# Nanobody variants against a DUF4165 domain-containing protein

The target was a DUF4165 domain-containing protein from Enterobacteriaceae, possibly a single domain of it: MTLNLISGLDRYERVTVTRDSDKKVMYSSVSTKTSVADRIVAADGTEYYGKDMVLPALGEGTFTVVNETLDIRQTVVSTSTYHFIVD

The starting nanobody, numbered sequentially rather than by an antibody scheme, was: QVQLQESGGGLVQAGGSLRLSCAASGNTFSIYSMGWYRQAPGKEREFVASITNGYIKLYADSVKGRFTISRDNAKNTVYLQMNSLKPEDTAVYYCAVSEREYALFPEGNSYWGQGTQVTVSS

Backbone model:
């Protein structure tokens, strides 16, 4: 199961996946730093940087995904939250 | 190539409900995920929800508990049930499909619908 994340140049993406029922951390990792090799050009010419992070099988339940974007000094510059539902 | 047709948008009062549908046609064998994005005037297009061919659902925090995504693989159709609508939900809603398991950003999707307007009045 792969999360395709948007980022900026010279950024790290930190992802934590937590099972809601017992607060167990199912996944916690930080990507490699984004570089020009991660560049994606959209059809309208917009440039962005993407990272793919592979999650383990989560099993049934609900899970909270927190994605923090870090700068080169590892300071959080943005945070996004998503929710998985696996029936 | 894949064609996407959205339907179900419209005008609704705050607290109301709408159900969006998006049917995919053409060469659909490579579709892994189907999802919804929205764009309000003056804002960037944002992720709303997605569902895999294995029926694993992903929601943005802003819609969790109010919106429900579902999918009929036999019809290659994705649905978005939108309940407890707020004026902040006013946007053009776009259906998108991806060959990736989860595309959280617009550029990760392979094909797009034309969009359907949802307007929530106070």
């Amino acid at each position: 199961m792969t999360l395709n994340l948007i980022s900026g140049l010279d950024r790290y993406e930190r992802v934590t996946v937590t099972r809601d029922s017992d607060k167990k951390v199912m996944y916690s990792s930080v990507s490699t730093k984004t570089s020009v090799a991660d560049r994606i050009v959209a059809a309208d010419g917009t440039e962005y940087y993407g990272k793919d992070m592979v999650l383990p099988a989560l099993g049934e339940g609900t899970f909270t995904v927190v994605n923090e974007t870090l700068d080169i000094r590892q300071t959080v510059v943005s945070t996004s939250t998503y929710h998985f539902i696996v029936d | 190539q894949v064609q996407l047709q959205e339907s179900g948008g419209g005008l609704v009062q705050a607290g109301g409900s709408l159900r969006l549908s998006c049917a995919a046609s053409g060469n659909t064998f490579s579709i892994y995920s189907m999802g919804w994005y929205r764009q309000a005037p003056g804002k960037e297009r944002e992720f709303v929800a997605s569902i895999t061919n294995g029926y694993i659902k992903l929601y943005a925090d802003s819609v969790k508990g109010r919106f429900t995504i579902s999918r009929d693989n036999a019809k290659n159709t994705v649905y978005l049930q939108m309940n407890s609508l707020k004026p902040e939900d006013t946007a053009v809603y776009y259906c998108a499909v991806s060959e990736r398991e989860y595309a959280l950003f617009p550029e990760g999707n392979s094909y797009w619908g034309q969009g359907t307007q949802v307007t929530v009045s106070s």

All structures and binding outcomes described here were computed, and none was measured.

## CDR3 and CDR2 along the target's strands

The first design carried Glu101→Leu in CDR3. The glutamate had rested against target Met1 and hydrogen-bonded to the backbone of Met1 and Thr2. Predicted binding was reduced, so the start remained the running best. Leu101 made a backbone hydrogen bond to target Asn4 instead, and binder Ile56 lost target Phe84. A leucine side chain cannot form hydrogen bonds, which may have let the loop settle less favorably.

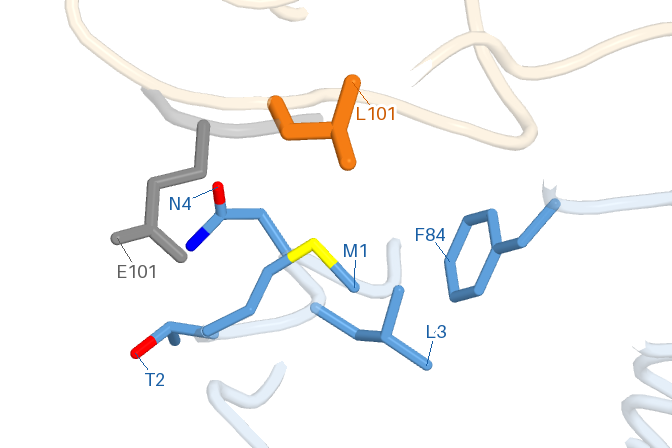
Glu101→Leu near target Met1, Thr2, Asn4 and Phe84, with the old binder laid onto the new pose, the old side chain gray, the new one orange and target residues blue. Only one of the repeated predictions is pictured each time, with dashes for its possible hydrogen bonds; the discussion ignores those that don't recur across predictions.

Tyr55→Arg changed a CDR2 residue that only grazed target Ile85. Predicted binding was essentially unchanged, and the mutation was not kept. Arg55 formed a main-chain hydrogen bond with target Asp87, and binder Arg100 gained a salt bridge to target Asp52, but these additions brought no evident benefit.

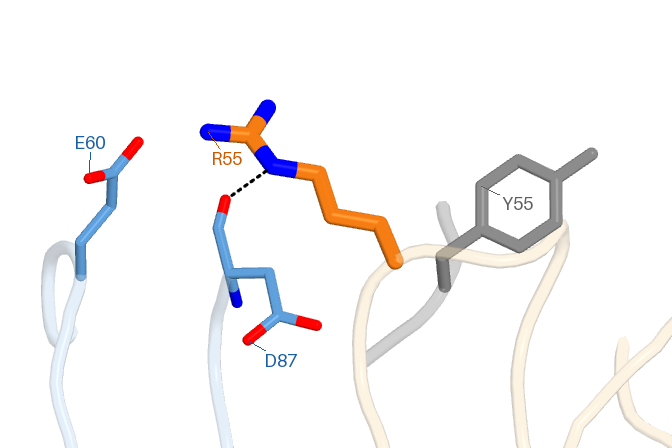
Tyr55→Arg with target Glu60 and Asp87.

Leu58→Gly removed a CDR2 side chain that lay across target Tyr82, His83 and Phe84. This made little difference to predicted binding, and leucine stayed. Gly58 scarcely reached His83 and Phe84, and binder Ile56 lost Phe84 too. However, binder Leu104 now met that ring and binder Arg100 paired with target Asp52, which may have compensated.

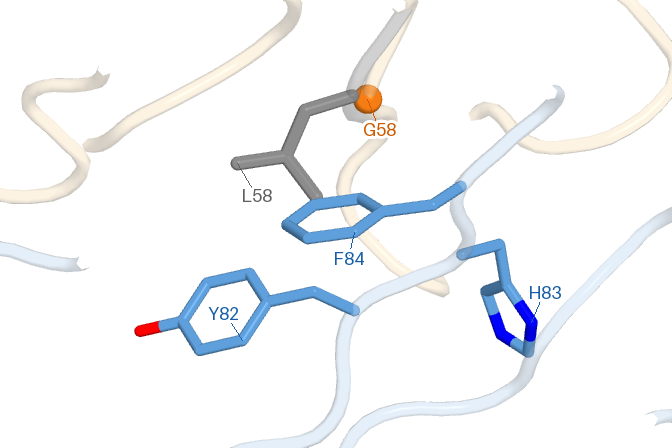
Leu58→Gly beside target Tyr82, His83 and Phe84.

In CDR3, Phe105→Val replaced a ring that covered target Asn4, Leu5 and Ile6. The mutation was predicted to impair binding and was dropped. Valine kept Ile6 and reached target Tyr48 but gave up Asn4 and Leu5. It was probably too short to cover this stretch of strand as the broad ring had.

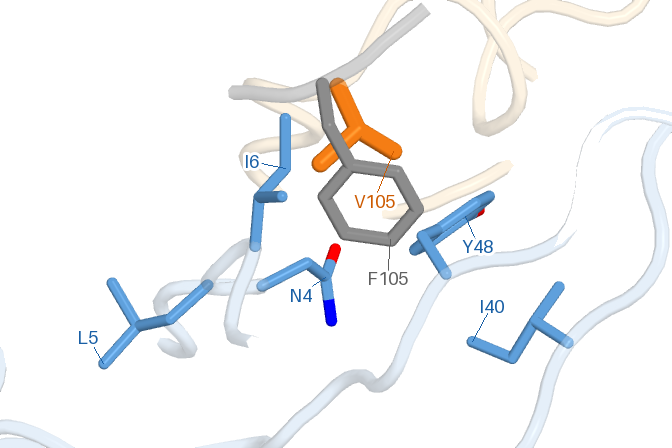
Phe105→Val among target Asn4, Leu5, Ile6, Ile40 and Tyr48.

Leu58→Ile returned to the leucine lying over target Tyr82, His83 and Phe84. Predicted binding was improved, and this design became the running best. Of those partners Ile58 held only Phe84, while binder Ile56 lost Phe84 and binder Lys57 lost its salt bridge to target Asp87, so the contacts did not explain the gain. One possibility is that β-branched isoleucine favored the extended backbone through which its neighbors paired with the target strand.

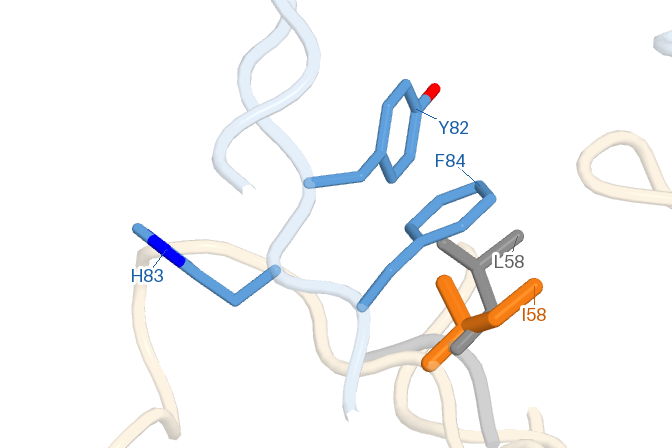
Leu58→Ile beside target Tyr82, His83 and Phe84.

## Around target Met1, Phe84 and Ile85

Next came Tyr102→Leu in CDR3, where the tyrosine of the running best leaned on target Met1 alone. The mutation was predicted to improve binding and was carried forward with Ile58. Leu102 touched both Met1 and target Phe84. A compact aliphatic side chain probably fitted between these nonpolar groups more easily than a flat, hydroxyl-tipped ring.

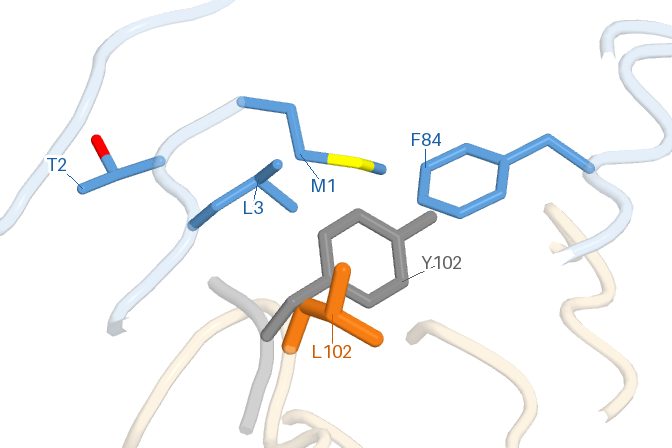
Tyr102→Leu with target Met1, Thr2, Leu3 and Phe84.

Tyr55→Gly took away the CDR2 ring at the fringe of target Ile85. Predicted binding stayed about level, and tyrosine was retained. Glycine had the same marginal contact. Together with the arginine variant, this suggested that the side chain here contributed little.

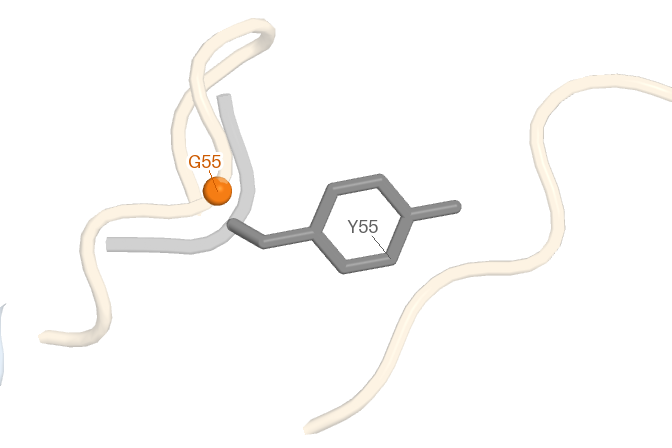
Tyr55→Gly, with no target residue near enough to be drawn.

Tyr59→Asn altered a CDR2 residue that lay against target Ile85 and paired its backbone with that of target His83. There was no appreciable change in predicted binding, and the running best stood. Asn59 kept the backbone bond but lost Ile85. Elsewhere, binder Arg100 gained a hydrogen bond to target Asn4 and binder Glu107 left target Ile6. The main chain seemed to matter more at position 59 than the ring.

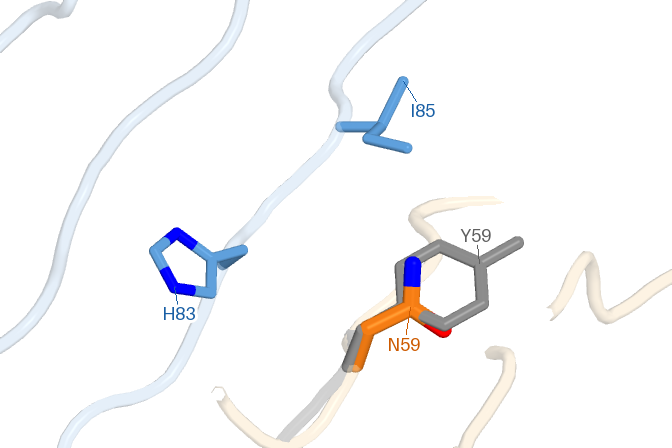
Tyr59→Asn next to target His83 and Ile85.

Leu102→Phe exchanged the leucine contacting target Met1 and Phe84 for an aromatic residue. Predicted binding was sharply reduced, so leucine stayed. Phe102 held Met1 but not Phe84, and binder Ile56 lost Met1. New polar bonds from binder Arg100 to target Asn4 and Asp52 did not make up the difference. Since phenylalanine has no hydroxyl, the ring itself had probably been the drawback of tyrosine as well.

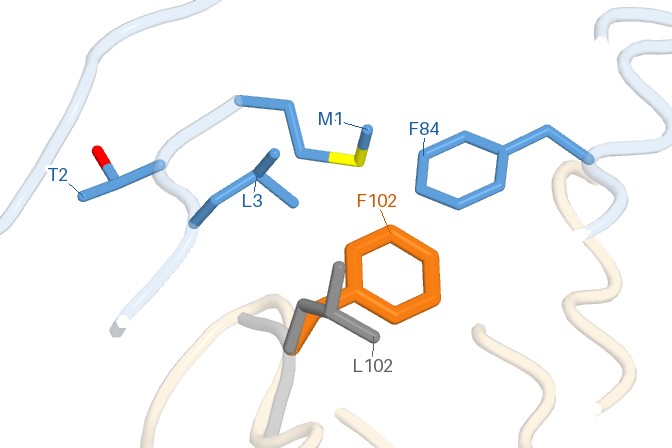
Leu102→Phe with target Met1, Thr2, Leu3 and Phe84.

## CDR3 near target Asn4 and Tyr82

Gly108→Ser added a small polar side chain at a CDR3 position with no consistent target contact. Predicted binding improved, and Ser108 joined Ile58 and Leu102 in the running best. The serine hydrogen-bonded to target Asn4, binder Arg100 formed a salt bridge with target Asp52, and binder Glu107 gained a backbone hydrogen bond to target Tyr48. Serine is less flexible than glycine, so it may have steadied the loop as well as adding a bond.

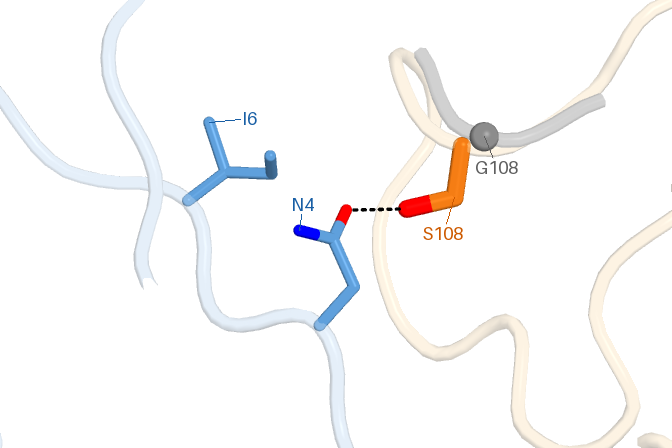
Gly108→Ser near target Asn4 and Ile6.

Leu104→Val shortened the binder side chain resting on target Tyr82. This was predicted to impair binding and was not kept. Valine still touched Tyr82, so the contacts gave no clear explanation, although its shorter reach may have made for a looser fit.

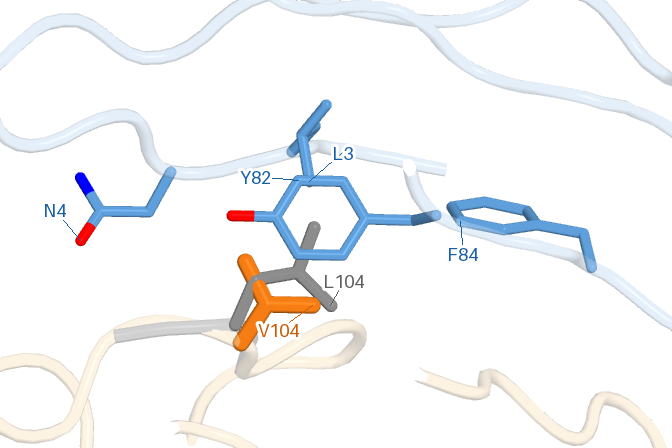
Leu104→Val among target Leu3, Asn4, Tyr82 and Phe84.

## The target's Ile85 strand and N-terminal residues

Lys57→Thr changed a CDR2 residue whose main chain hydrogen-bonded with that of target Ile85. Predicted binding was effectively unchanged, and lysine remained. Thr57 preserved the bond, as one might expect of a backbone interaction, and binder Tyr55 added a similar one with target Asp87.

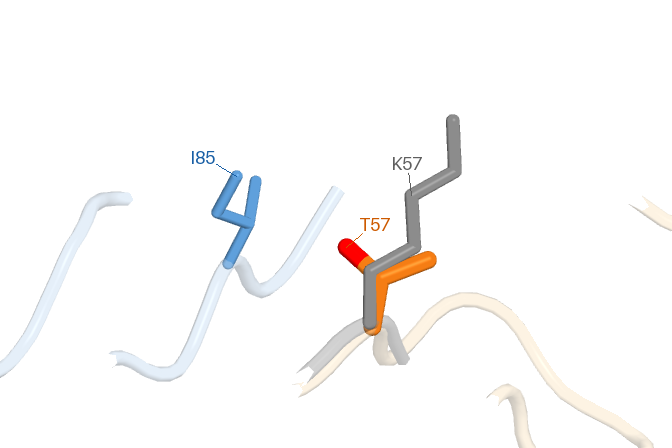
Lys57→Thr beside target Ile85.

Lys57→Trp put a bulky ring on the same residue, again opposite the backbone of target Ile85. The design was predicted to bind about as well as the running best and did not replace it. Trp57 kept the pairing and lay against target Ile85 and Asp87, while binder Tyr55 again bonded to the Asp87 backbone. Covering more of this surface apparently added little.

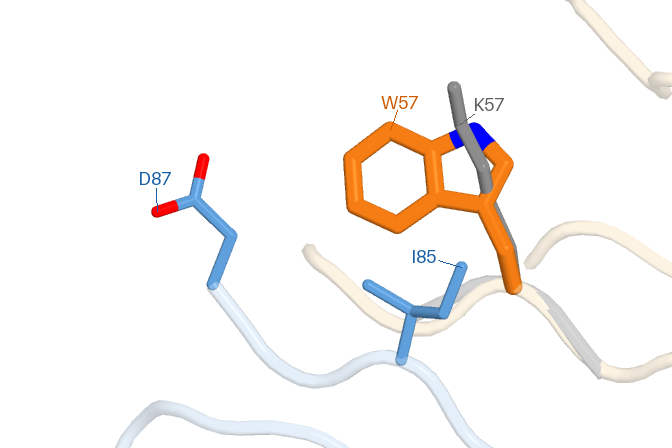
Lys57→Trp beside target Ile85 and Asp87.

Leu102→Gly stripped off a binder side chain that by now touched target Met1, Leu3 and Phe84. Predicted binding fell, and the mutation was discarded. Gly102 paired with the backbone of target Thr2, and binder Leu104 moved from target Tyr82 to Met1 and Thr2. Binder Arg100 and Phe105 came away from target Asn4 and Leu5, respectively. The leucine had probably served as a hydrophobic anchor that kept CDR3 in register.

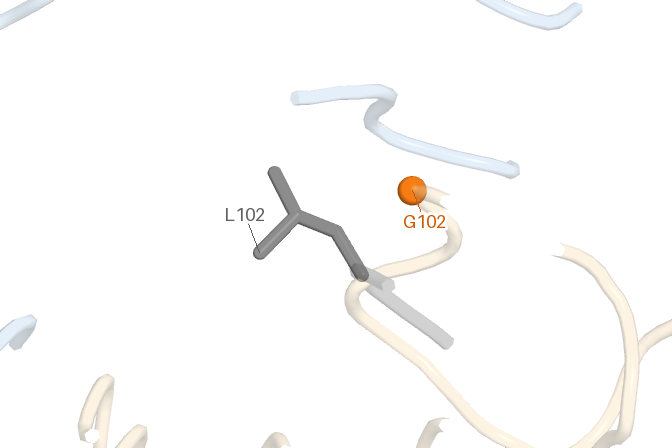
Leu102→Gly, with the old binder laid onto the new pose and no target residue near enough to be drawn.

With Lys57→Met, the binder residue paired with target Ile85 lost its charge but remained long and flexible. Predicted binding hardly moved, and lysine was kept. Met57 retained the backbone bond and also nestled against Ile85. Such different residues behaving alike suggested that this position worked chiefly through its main chain.

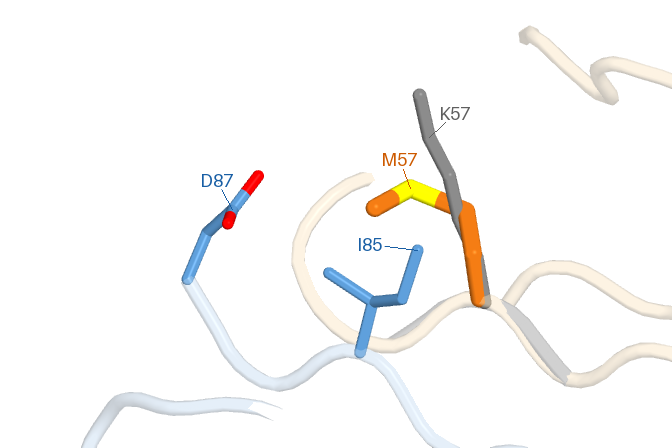
Lys57→Met beside target Ile85 and Asp87.

Leu102→Arg introduced a charge where the leucine met target Met1, Leu3 and Phe84. The mutation was predicted to impair binding, leaving the running best as it was. Arg102 turned to target Asn4 and formed a salt bridge with target Asp52, while binder Arg100 lost both. Binder Ile58 traded target Tyr82 for Met1, and binder Leu104 reached target Leu3. The arginine seemed to have abandoned a nonpolar patch merely to take over its neighbor's partners.

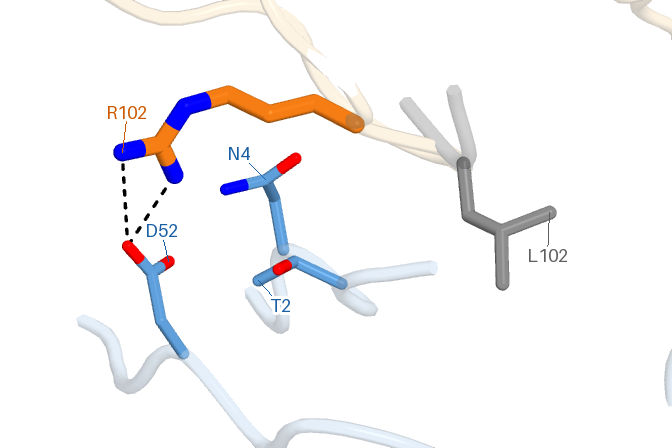
Leu102→Arg near target Thr2, Asn4 and Asp52, with the old binder laid onto the new pose.

## CDR3 from target Tyr48 to Met1

Glu107→Ala trimmed a binder residue that contacted target Ile6 and Tyr48 and made a backbone hydrogen bond to the latter. Predicted binding was much the same, and glutamate stayed. Ala107 still touched Tyr48 but lost Ile6 and the hydrogen bond, while binder Leu104 gained target Leu3. Neither the charge nor the length of the glutamate appeared essential.

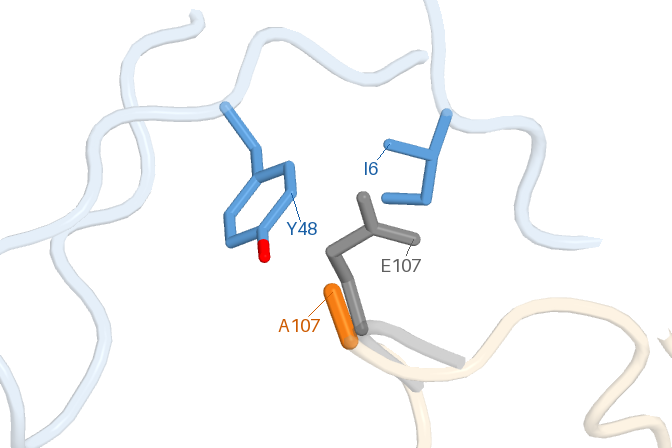
Glu107→Ala with target Ile6 and Tyr48.

Glu101→Met replaced a binder glutamate that, in this running best, simply rested on target Met1. The mutation was neutral for predicted binding and was not adopted. Met101 kept that contact and binder Leu104 gained target Leu3, while binder Glu107 and Ser108 lost their hydrogen bonds to target Tyr48 and Asn4. Unbranched methionine may have stood in for glutamate better than leucine had, though the two were tried in different backgrounds.

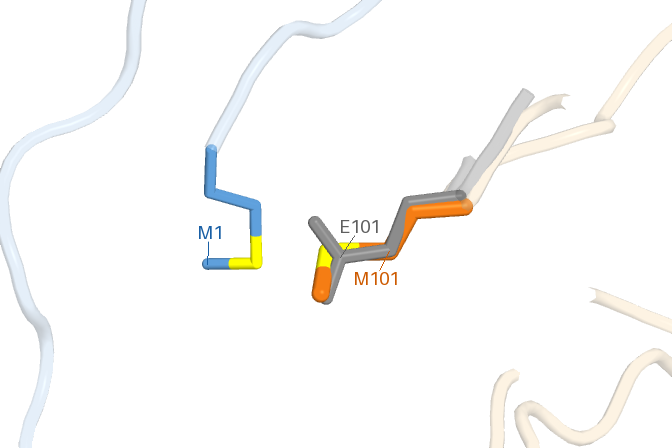
Glu101→Met next to target Met1.

Leu102→Trp placed the largest aromatic side chain where the leucine touched target Met1, Leu3 and Phe84. Predicted binding was greatly reduced, and leucine was retained. Trp102 reached all those residues and target Thr2 besides, so lost contacts could not account for the result. As with the other rings tried here, the likely difficulty was accommodating a rigid, bulky shape.

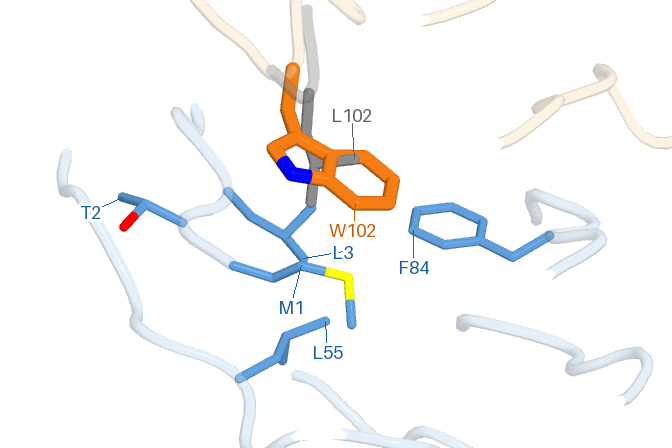
Leu102→Trp among target Met1, Thr2, Leu3, Leu55 and Phe84.

## The whole interface

The best design overall combined Leu58→Ile, Tyr102→Leu and Gly108→Ser. Its predicted binding was greatly improved over the start, and its interface was modelled with confidence.

Its sequence was: QVQLQESGGGLVQAGGSLRLSCAASGNTFSIYSMGWYRQAPGKEREFVASITNGYIKIYADSVKGRFTISRDNAKNTVYLQMNSLKPEDTAVYYCAVSERELALFPESNSYWGQGTQVTVSS

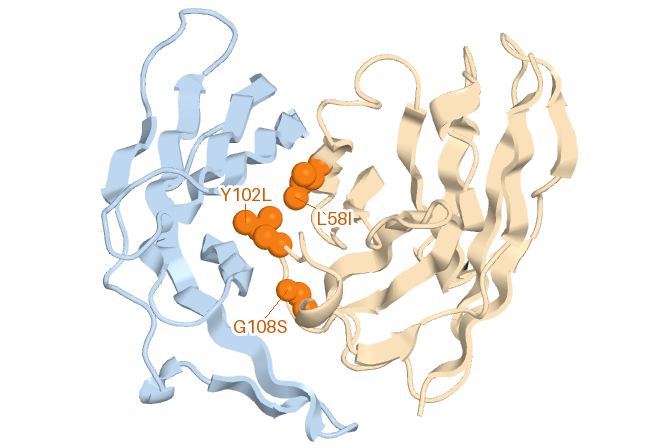
The whole final complex, with the target pale blue, the binder pale orange and the side chains that differ from the start as orange spheres.

The predictions favored a binder that paired its backbone with the target strand, through binder residues 57, 59 and 61 opposite target Ile85, His83 and Thr81. Within that segment they preferred isoleucine at 58, which lay against target Tyr82 and Phe84 in the final model. Binder Phe47, Ile56, Asp61, Lys64 and Arg100 also made contacts, but their preferences went untested.

In CDR3, the predictions favored leucine at 102 against target Met1, Leu3 and Phe84, leucine at 104 on target Tyr82, phenylalanine at 105 over target Leu5 and Ile6, and a small hydrogen-bonding serine at 108 near target Asn4. Binder positions 55, 57, 59 and 107 tolerated the substitutions tried. Predicted binding suffered with valine at 104 or 105, leucine at 101 in the starting background, and glycine or arginine at 102. Above all, the predictions favored keeping position 102 medium-sized and aliphatic, and avoiding an aromatic ring there.